# Mutating a nanobody against an ant replication protein A subunit

Our target is the replication protein A 70 kDa DNA-binding subunit-like protein from ants (Formicidae), possibly a single domain of it.

Target sequence: MYNLTEGALDKIMNGIDVKKPVLQILGYKKIPRSTNTDDRYRLLLSDGHGLNSFTILITQLNNLITNNILTQYTVCKILNYALTSINSNGTERRVMLILDIEVLVPGSEVGYRIVNPINTDCESRLEYGWDQVQYVLKNPSRIQ

Starting nanobody, numbered sequentially along the chain: EVQLVESGGGLVQAGGSLRLSCVASGINANLNYMAWYRQPPGNERDWVATIENDGTLTADSVKGRFTVSRDNAKNTLYLQMNSLEPEDTATYYCWDLRKKIWGQGTLVTVSS

The predicted pose of the binder on its target:
Amino acid sequence: MYNLTEGALDKIMNGIDVKKPVLQILGYKKIPRSTNTDDRYRLLLSDGHGLNSFTILITQLNNLITNNILTQYTVCKILNYALTSINSNGTERRVMLILDIEVLVPGSEVGYRIVNPINTDCESRLEYGWDQVQYVLKNPSRIQ
Amino acid sequence: EVQLVESGGGLVQAGGSLRLSCVASGINANLNYMAWYRQPPGNERDWVATIENDGTLTADSVKGRFTVSRDNAKNTLYLQMNSLEPEDTATYYCWDLRKKIWGQGTLVTVSS
Repeated sequence: MYNLTEGALDKIMNGIDVKKPVLQILGYKKIPRSTNTDDRYRLLLSDGHGLNSFTILITQLNNLITNNILTQYTVCKILNYALTSINSNGTERRVMLILDIEVLVPGSEVGYRIVNPINTDCESRLEYGWDQVQYVLKNPSRIQ
Repeated sequence: EVQLVESGGGLVQAGGSLRLSCVASGINANLNYMAWYRQPPGNERDWVATIENDGTLTADSVKGRFTVSRDNAKNTLYLQMNSLEPEDTATYYCWDLRKKIWGQGTLVTVSS
């Protein structure tokens, strides 16, 4: 029984503070960067209602990815986050930066995307990989 | 044991500039992953900026006005604050992201 902080992602991305939201990780991917830089991981998060793929980890948390701690379906409490901007293809983009995170339930123990029973529309997007989830979010009529 | 000591705070008029320093000392002190936070009176600590091994991230609220940098030879982290506003009034802390160590803080007061 896992209670995600429903609606948190929309509030956060609109600049409304939500204290220590409980969110689920649906996936991650490495952002391409130049040689001799630390890896940057971008996360796909769910609050049980909405999704947000414009989330990055502060690089000192990268070991949570590389040591298989932040895996698909993991439920986490976001202990500290902030809004920042990164350059993406010449355009500045607002992103949620995760500064500190606590695993509440490992993804292997959860095993599925947690959805509000009333809001099941987003569940179909979890059956695709990260690229396909981003594609669906950007182009919702092109589910393959 | 690593210790972080901030300095450079004080009273400054709105529109002014101030440079904060954070000196890291002790065995294995390094500045590869450091941050600045600030705590306005009566509020929680807010993230200001982070310097990582190969770049910086800055909170949207201070972007374009504040710049984080470091001098590894002096084991010193800097926060250059320009175009200061009264809402920048806070105690400023440096934070070692890997060792999870706070400095003692330095007070910045911006008057109108």

Every structure and binding change here is a computational prediction rather than a measurement.

## E52N + L97F

One would expect the E52N + L97F variant to bind more weakly than the working design, which for now is our starting nanobody. The binder's E52, in CDR2, forms a salt bridge with target R40, packs against target T59, and hydrogen-bonds to that threonine's side chain and backbone. The shorter, neutral asparagine keeps just a hydrogen bond to T59. In CDR3, F97 rests against target I58 and Q60, as the leucine does. The lost salt bridge is a likely cause, though the two mutations arrive together.

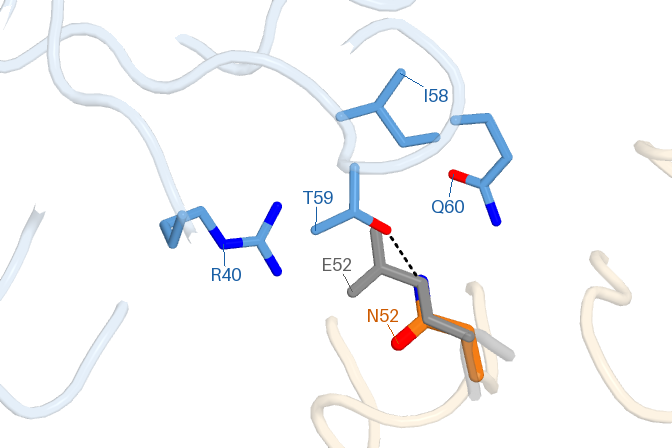
E52N beside target R40, I58, T59 and Q60, with the old side chain in gray, the new one in orange and target residues in blue. The close-ups each come from a single predicted structure, whose polar contacts are dashed; the text follows the consensus of the predictions, so the two can differ.

## A59P

Judged against the working design, the A59P variant's predicted hold on the target is looser. Alanine and proline alike only graze target L83 from this CDR2 position, so the contacts don't explain it. Proline's rigid ring may simply suit this stretch of backbone poorly.

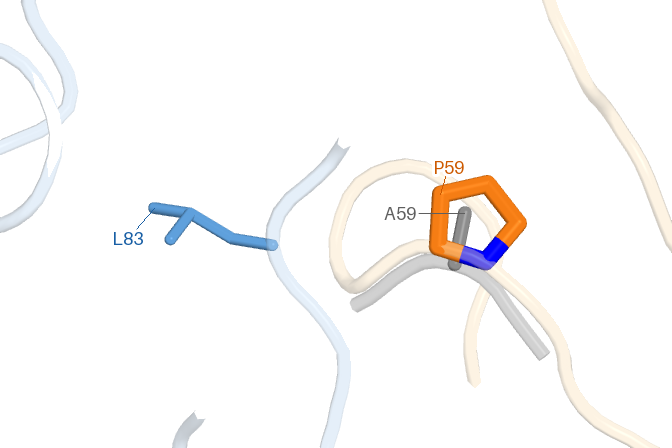
A59P near target L83.

## Y33R + E52S

With Y33R + E52S in place, the binder is predicted to fall far short of the working design. It adopts a different pose. In CDR1, Y33's hydrogen bond to target D38 gives way to an arginine that pairs with target E102 and bonds to the backbone of V103. S52 makes no lasting contact. A new salt bridge elsewhere on the target apparently cannot replace what is lost.

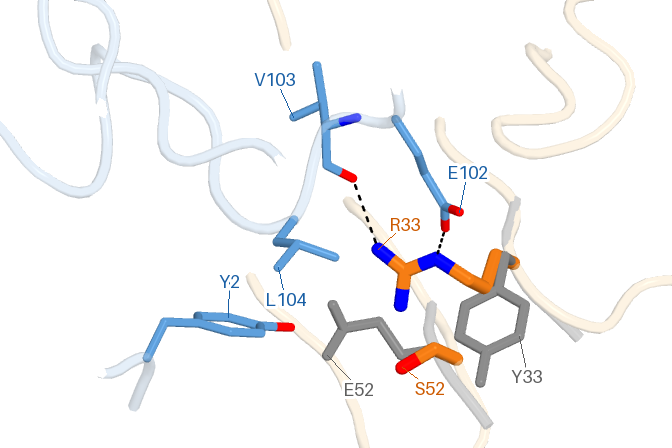
Y33R + E52S with target Y2, E102, V103 and L104, the old binder overlaid on the new pose.

## T50D

For the T50D variant, we'd expect binding to be much weaker than the working design's. T50, in CDR2, packs against target I58, whereas aspartate merely brushes I58 and R40. The pose shifts, breaking the salt bridge from binder E44 to target K19 and the bonds from binder E52 and D54 to the target backbone. A charge beside a hydrophobic isoleucine probably costs too much to desolvate.

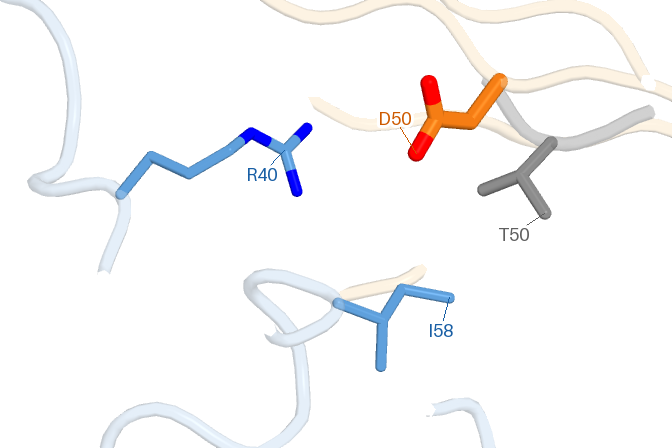
T50D beside target R40 and I58.

## E52L

Introduce E52L and what you get is a steep predicted decline in binding. The pose changes, and leucine makes only glancing contact with target R40 and L97. This time position 52 changes alone. Leucine has similar bulk to glutamate but cannot form its salt bridge or hydrogen bonds, which suggests that the carboxylate is what counts.

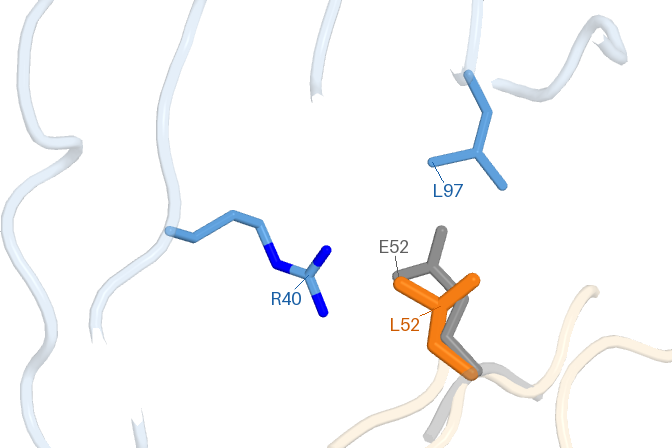
E52L near target R40 and L97, the old binder overlaid on the new pose.

## T58Y + K100S

One would expect the T58Y + K100S variant to bind far more weakly than the working design. In CDR2, tyrosine keeps the backbone hydrogen bond that threonine makes to target T84. In CDR3, K100 lightly touches target D100, and serine loses that contact. Removing a positive charge near an aspartate could hurt, but these small contact changes don't account for such a drop, and we can't assign it to either mutation.

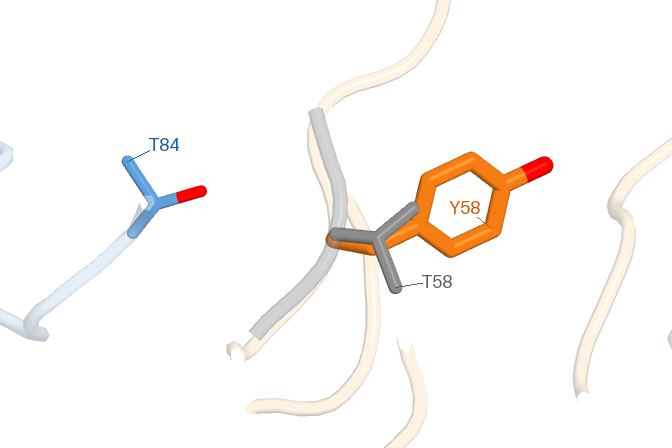
T58Y beside target T84.

## L57R

Judged against the working design, the L57R variant's modelled grip is far looser. The binder's L57, in CDR2, packs against the target's L97, and with arginine there, no reliable pose emerges. We can't read off new contacts, but a positive charge plausibly fits badly against a leucine and near the target's own R40.

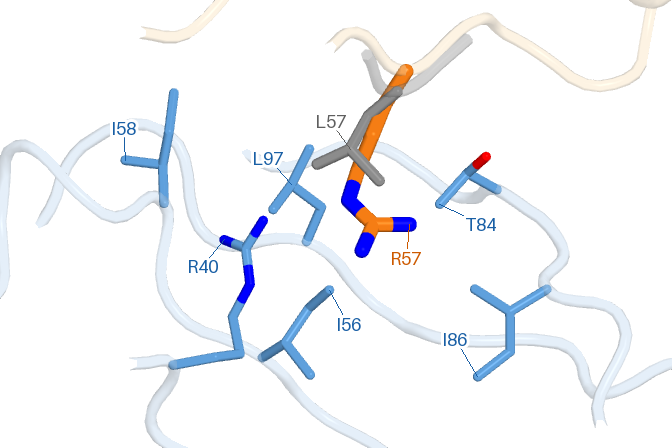
L57R amid target R40, I56, I58, T84, I86 and L97.

## Y33Q + L97Y

With Y33Q + L97Y in place, the binder is predicted to roughly match the working design. Q33 trades the tyrosine's hydrogen bond to target D38 for packing against target Q60, while Y97 retains the leucine's contacts with target I58 and Q60. Binder E52 and D54 each lose a bond to the target backbone, but D54 also escapes the like charge of D38. Gains and losses may cancel, and we keep the starting sequence.

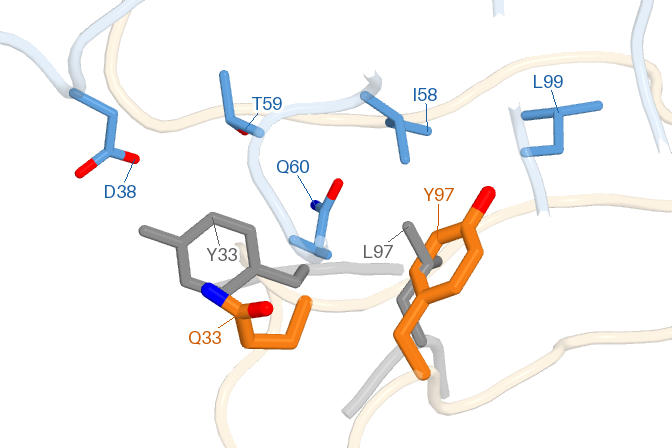
Y33Q + L97Y with target D38, I58, T59, Q60 and L99.

## N32D + T58Y

For the N32D + T58Y variant, we'd expect binding to be stronger than the working design's. In CDR1, N32 has no stable contact, and aspartate just reaches target Q60. Position 58 keeps its backbone bond to target T84. Around them, binder N53 gains a hydrogen bond to target D38 as Y33 loses its own. Binder D54 gives up its salt bridge to target R33, and binder L97 leaves target I58.

These exchanges don't clearly explain the gain, and neither mutation can take sole credit. We do learn that Y58 is acceptable here, which casts suspicion on K100S in the earlier pairing. Both mutations enter the working design.

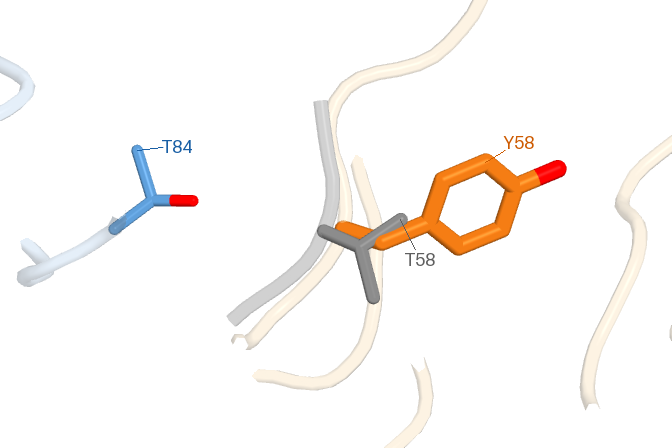
T58Y next to target T84.

## Y33R + D54E

Introduce Y33R + D54E and the prediction is a sharp decline in binding. In the working design, Y33 lies against target Q60, while D54, in CDR2, packs against target T37 and bonds to the backbone of D38. The variant has no dependable pose. A longer acid might miss that backbone bond, and arginine at 33 has now appeared in two large drops, but neither mutation is tested alone.

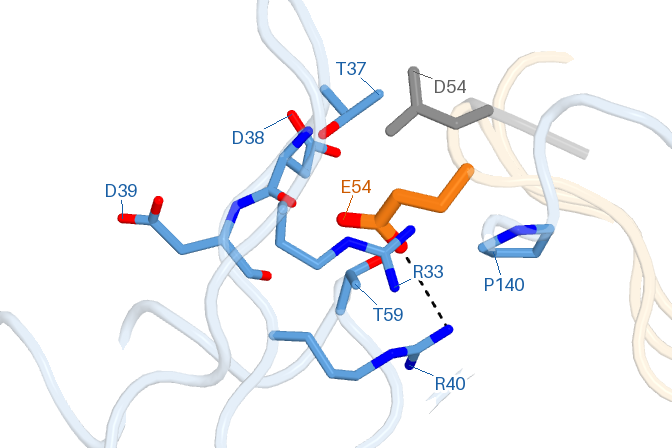
D54E among target R33, T37, D38, D39, R40, T59 and P140.

## L57D

One would expect the L57D variant to bind much less tightly than the working design. Again we remove the leucine that packs against target L97, and again no trustworthy pose results. Since both signs of charge fare badly, the simplest inference is that position 57 needs a hydrophobic side chain.

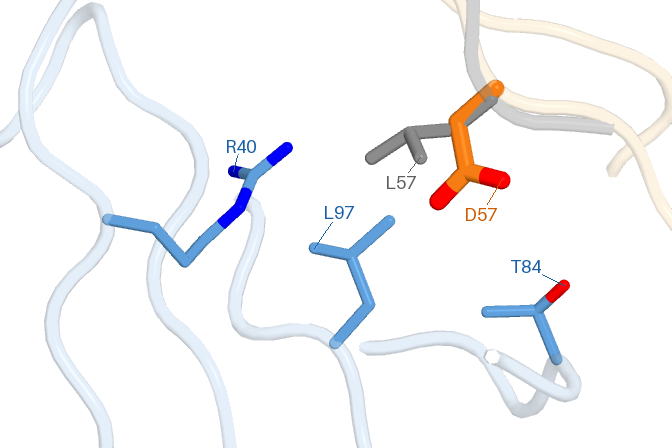
L57D near target R40, T84 and L97, the variant overlaid on the earlier design's pose.

## N53D

Judged against the working design, the N53D variant's predicted hold is much looser. N53, in CDR2, hydrogen-bonds to target D38, while aspartate instead rests against target T37 in a shifted pose. Binder E52 and D54 gain salt bridges to target R33, and Y33 regains target D38. However, framework Y37 loses its bond to target N80, and E52 loses the backbone of target T59. Turning a hydrogen-bond donor into a third consecutive acid probably repels D38.

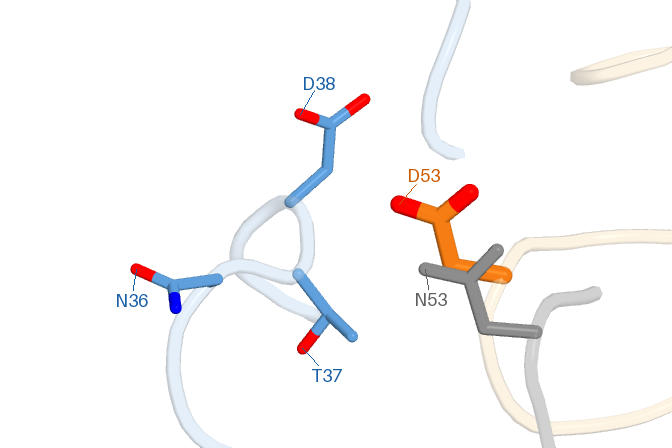
N53D with target N36, T37 and D38, the old binder overlaid on the new pose.

## Y58Q

With Y58Q in place, the binder is predicted to underperform the working design. The backbone bond to target T84 survives, as it does with threonine and tyrosine. Elsewhere, binder N53 loses target D38 and binder K63 loses the backbone of target S85, while binder D54 and D60 pick up target R33 and L83, respectively. Tyrosine is favored over glutamine, perhaps through an indirect effect on how CDR2 sits.

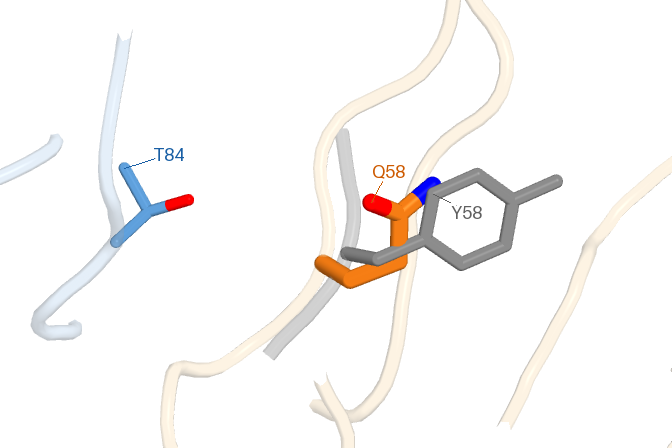
Y58Q beside target T84.

## E52G

For the E52G variant, we'd expect far weaker binding than the working design's. Glycine abandons all of glutamate's contacts with target R40 and T59. Binder D54 takes over the pairing with R40, but leaves target T37 and D38 as it does so. A salt bridge from a neighboring position appears to be no substitute for E52's combination of charge and hydrogen bonds.

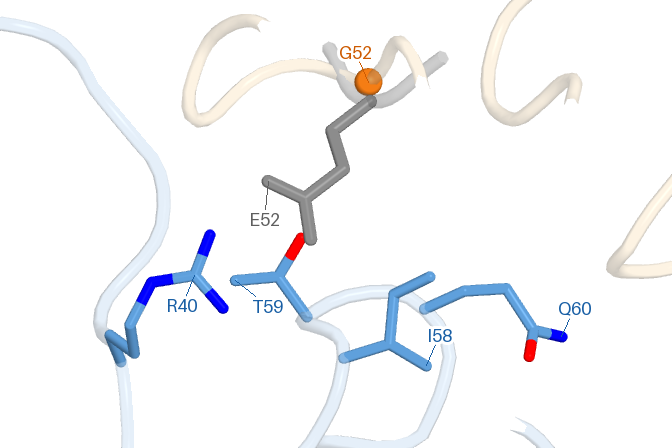
E52G with target R40, I58, T59 and Q60.

## L57F

Introduce L57F and what you get is a predicted improvement in binding. Where leucine packs only against target L97, phenylalanine also reaches target I56 and R40. Binder Y33 gains packing against target I58 and a hydrogen bond to T59, and binder D54 gains a backbone bond to target R33, although framework W47 loses target L97. The larger nonpolar ring seems to fill this site better, consistent with the poor showing of both charged residues. We carry L57F forward.

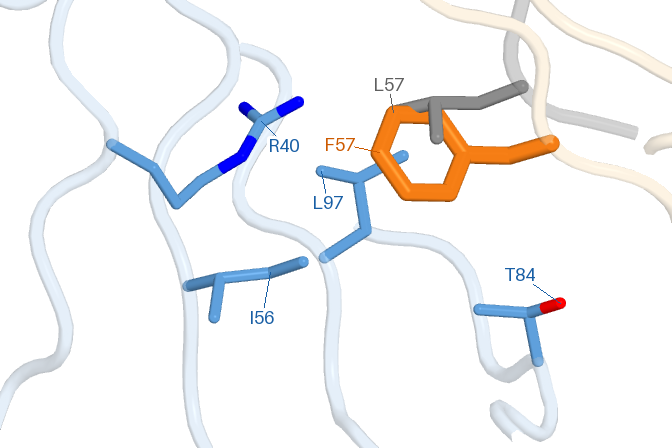
L57F with target R40, I56, T84 and L97.

## What this target wants

The best design overall carries N32D + L57F + T58Y. It has a confidently modelled interface and is predicted to bind far better than the starting nanobody.

Final sequence: EVQLVESGGGLVQAGGSLRLSCVASGINANLDYMAWYRQPPGNERDWVATIENDGTFYADSVKGRFTVSRDNAKNTLYLQMNSLEPEDTATYYCWDLRKKIWGQGTLVTVSS

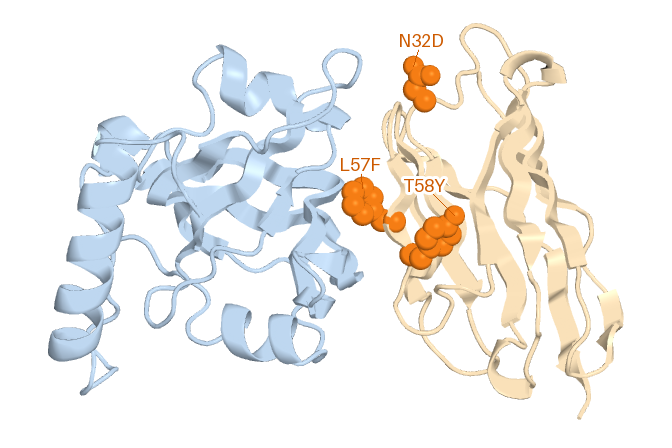
The final complex, with the target in pale blue, the binder in pale orange and the side chains that differ from the start as orange spheres.

The predictions put CDR2 at the heart of this interface. They favor glutamate at binder position 52, engaging target R40 and T59, and a large hydrophobic residue at 57, against target R40, I56 and L97. They prefer a neutral donor at 53 for target D38, threonine over aspartate at 50, and tyrosine over glutamine at 58. D32 comes along with Y58, its own contribution unresolved.

Around that core, binder Y33 covers target I58, T59 and Q60, binder D54 holds the target's loop at T37 and D38, and binder K100 now forms a salt bridge with target D100. The framework, never mutated here, also takes part: Y37 meets target N80, E44 meets K19, W47 covers A82 and T84, and D60 engages S85 and R94.

The predictions argue against replacing E52, placing a charge at 57, adding an acid at 50 or 53, and putting proline at 59. They also discourage Y33R, D54E and K100S, though less conclusively, since each appears only alongside another mutation.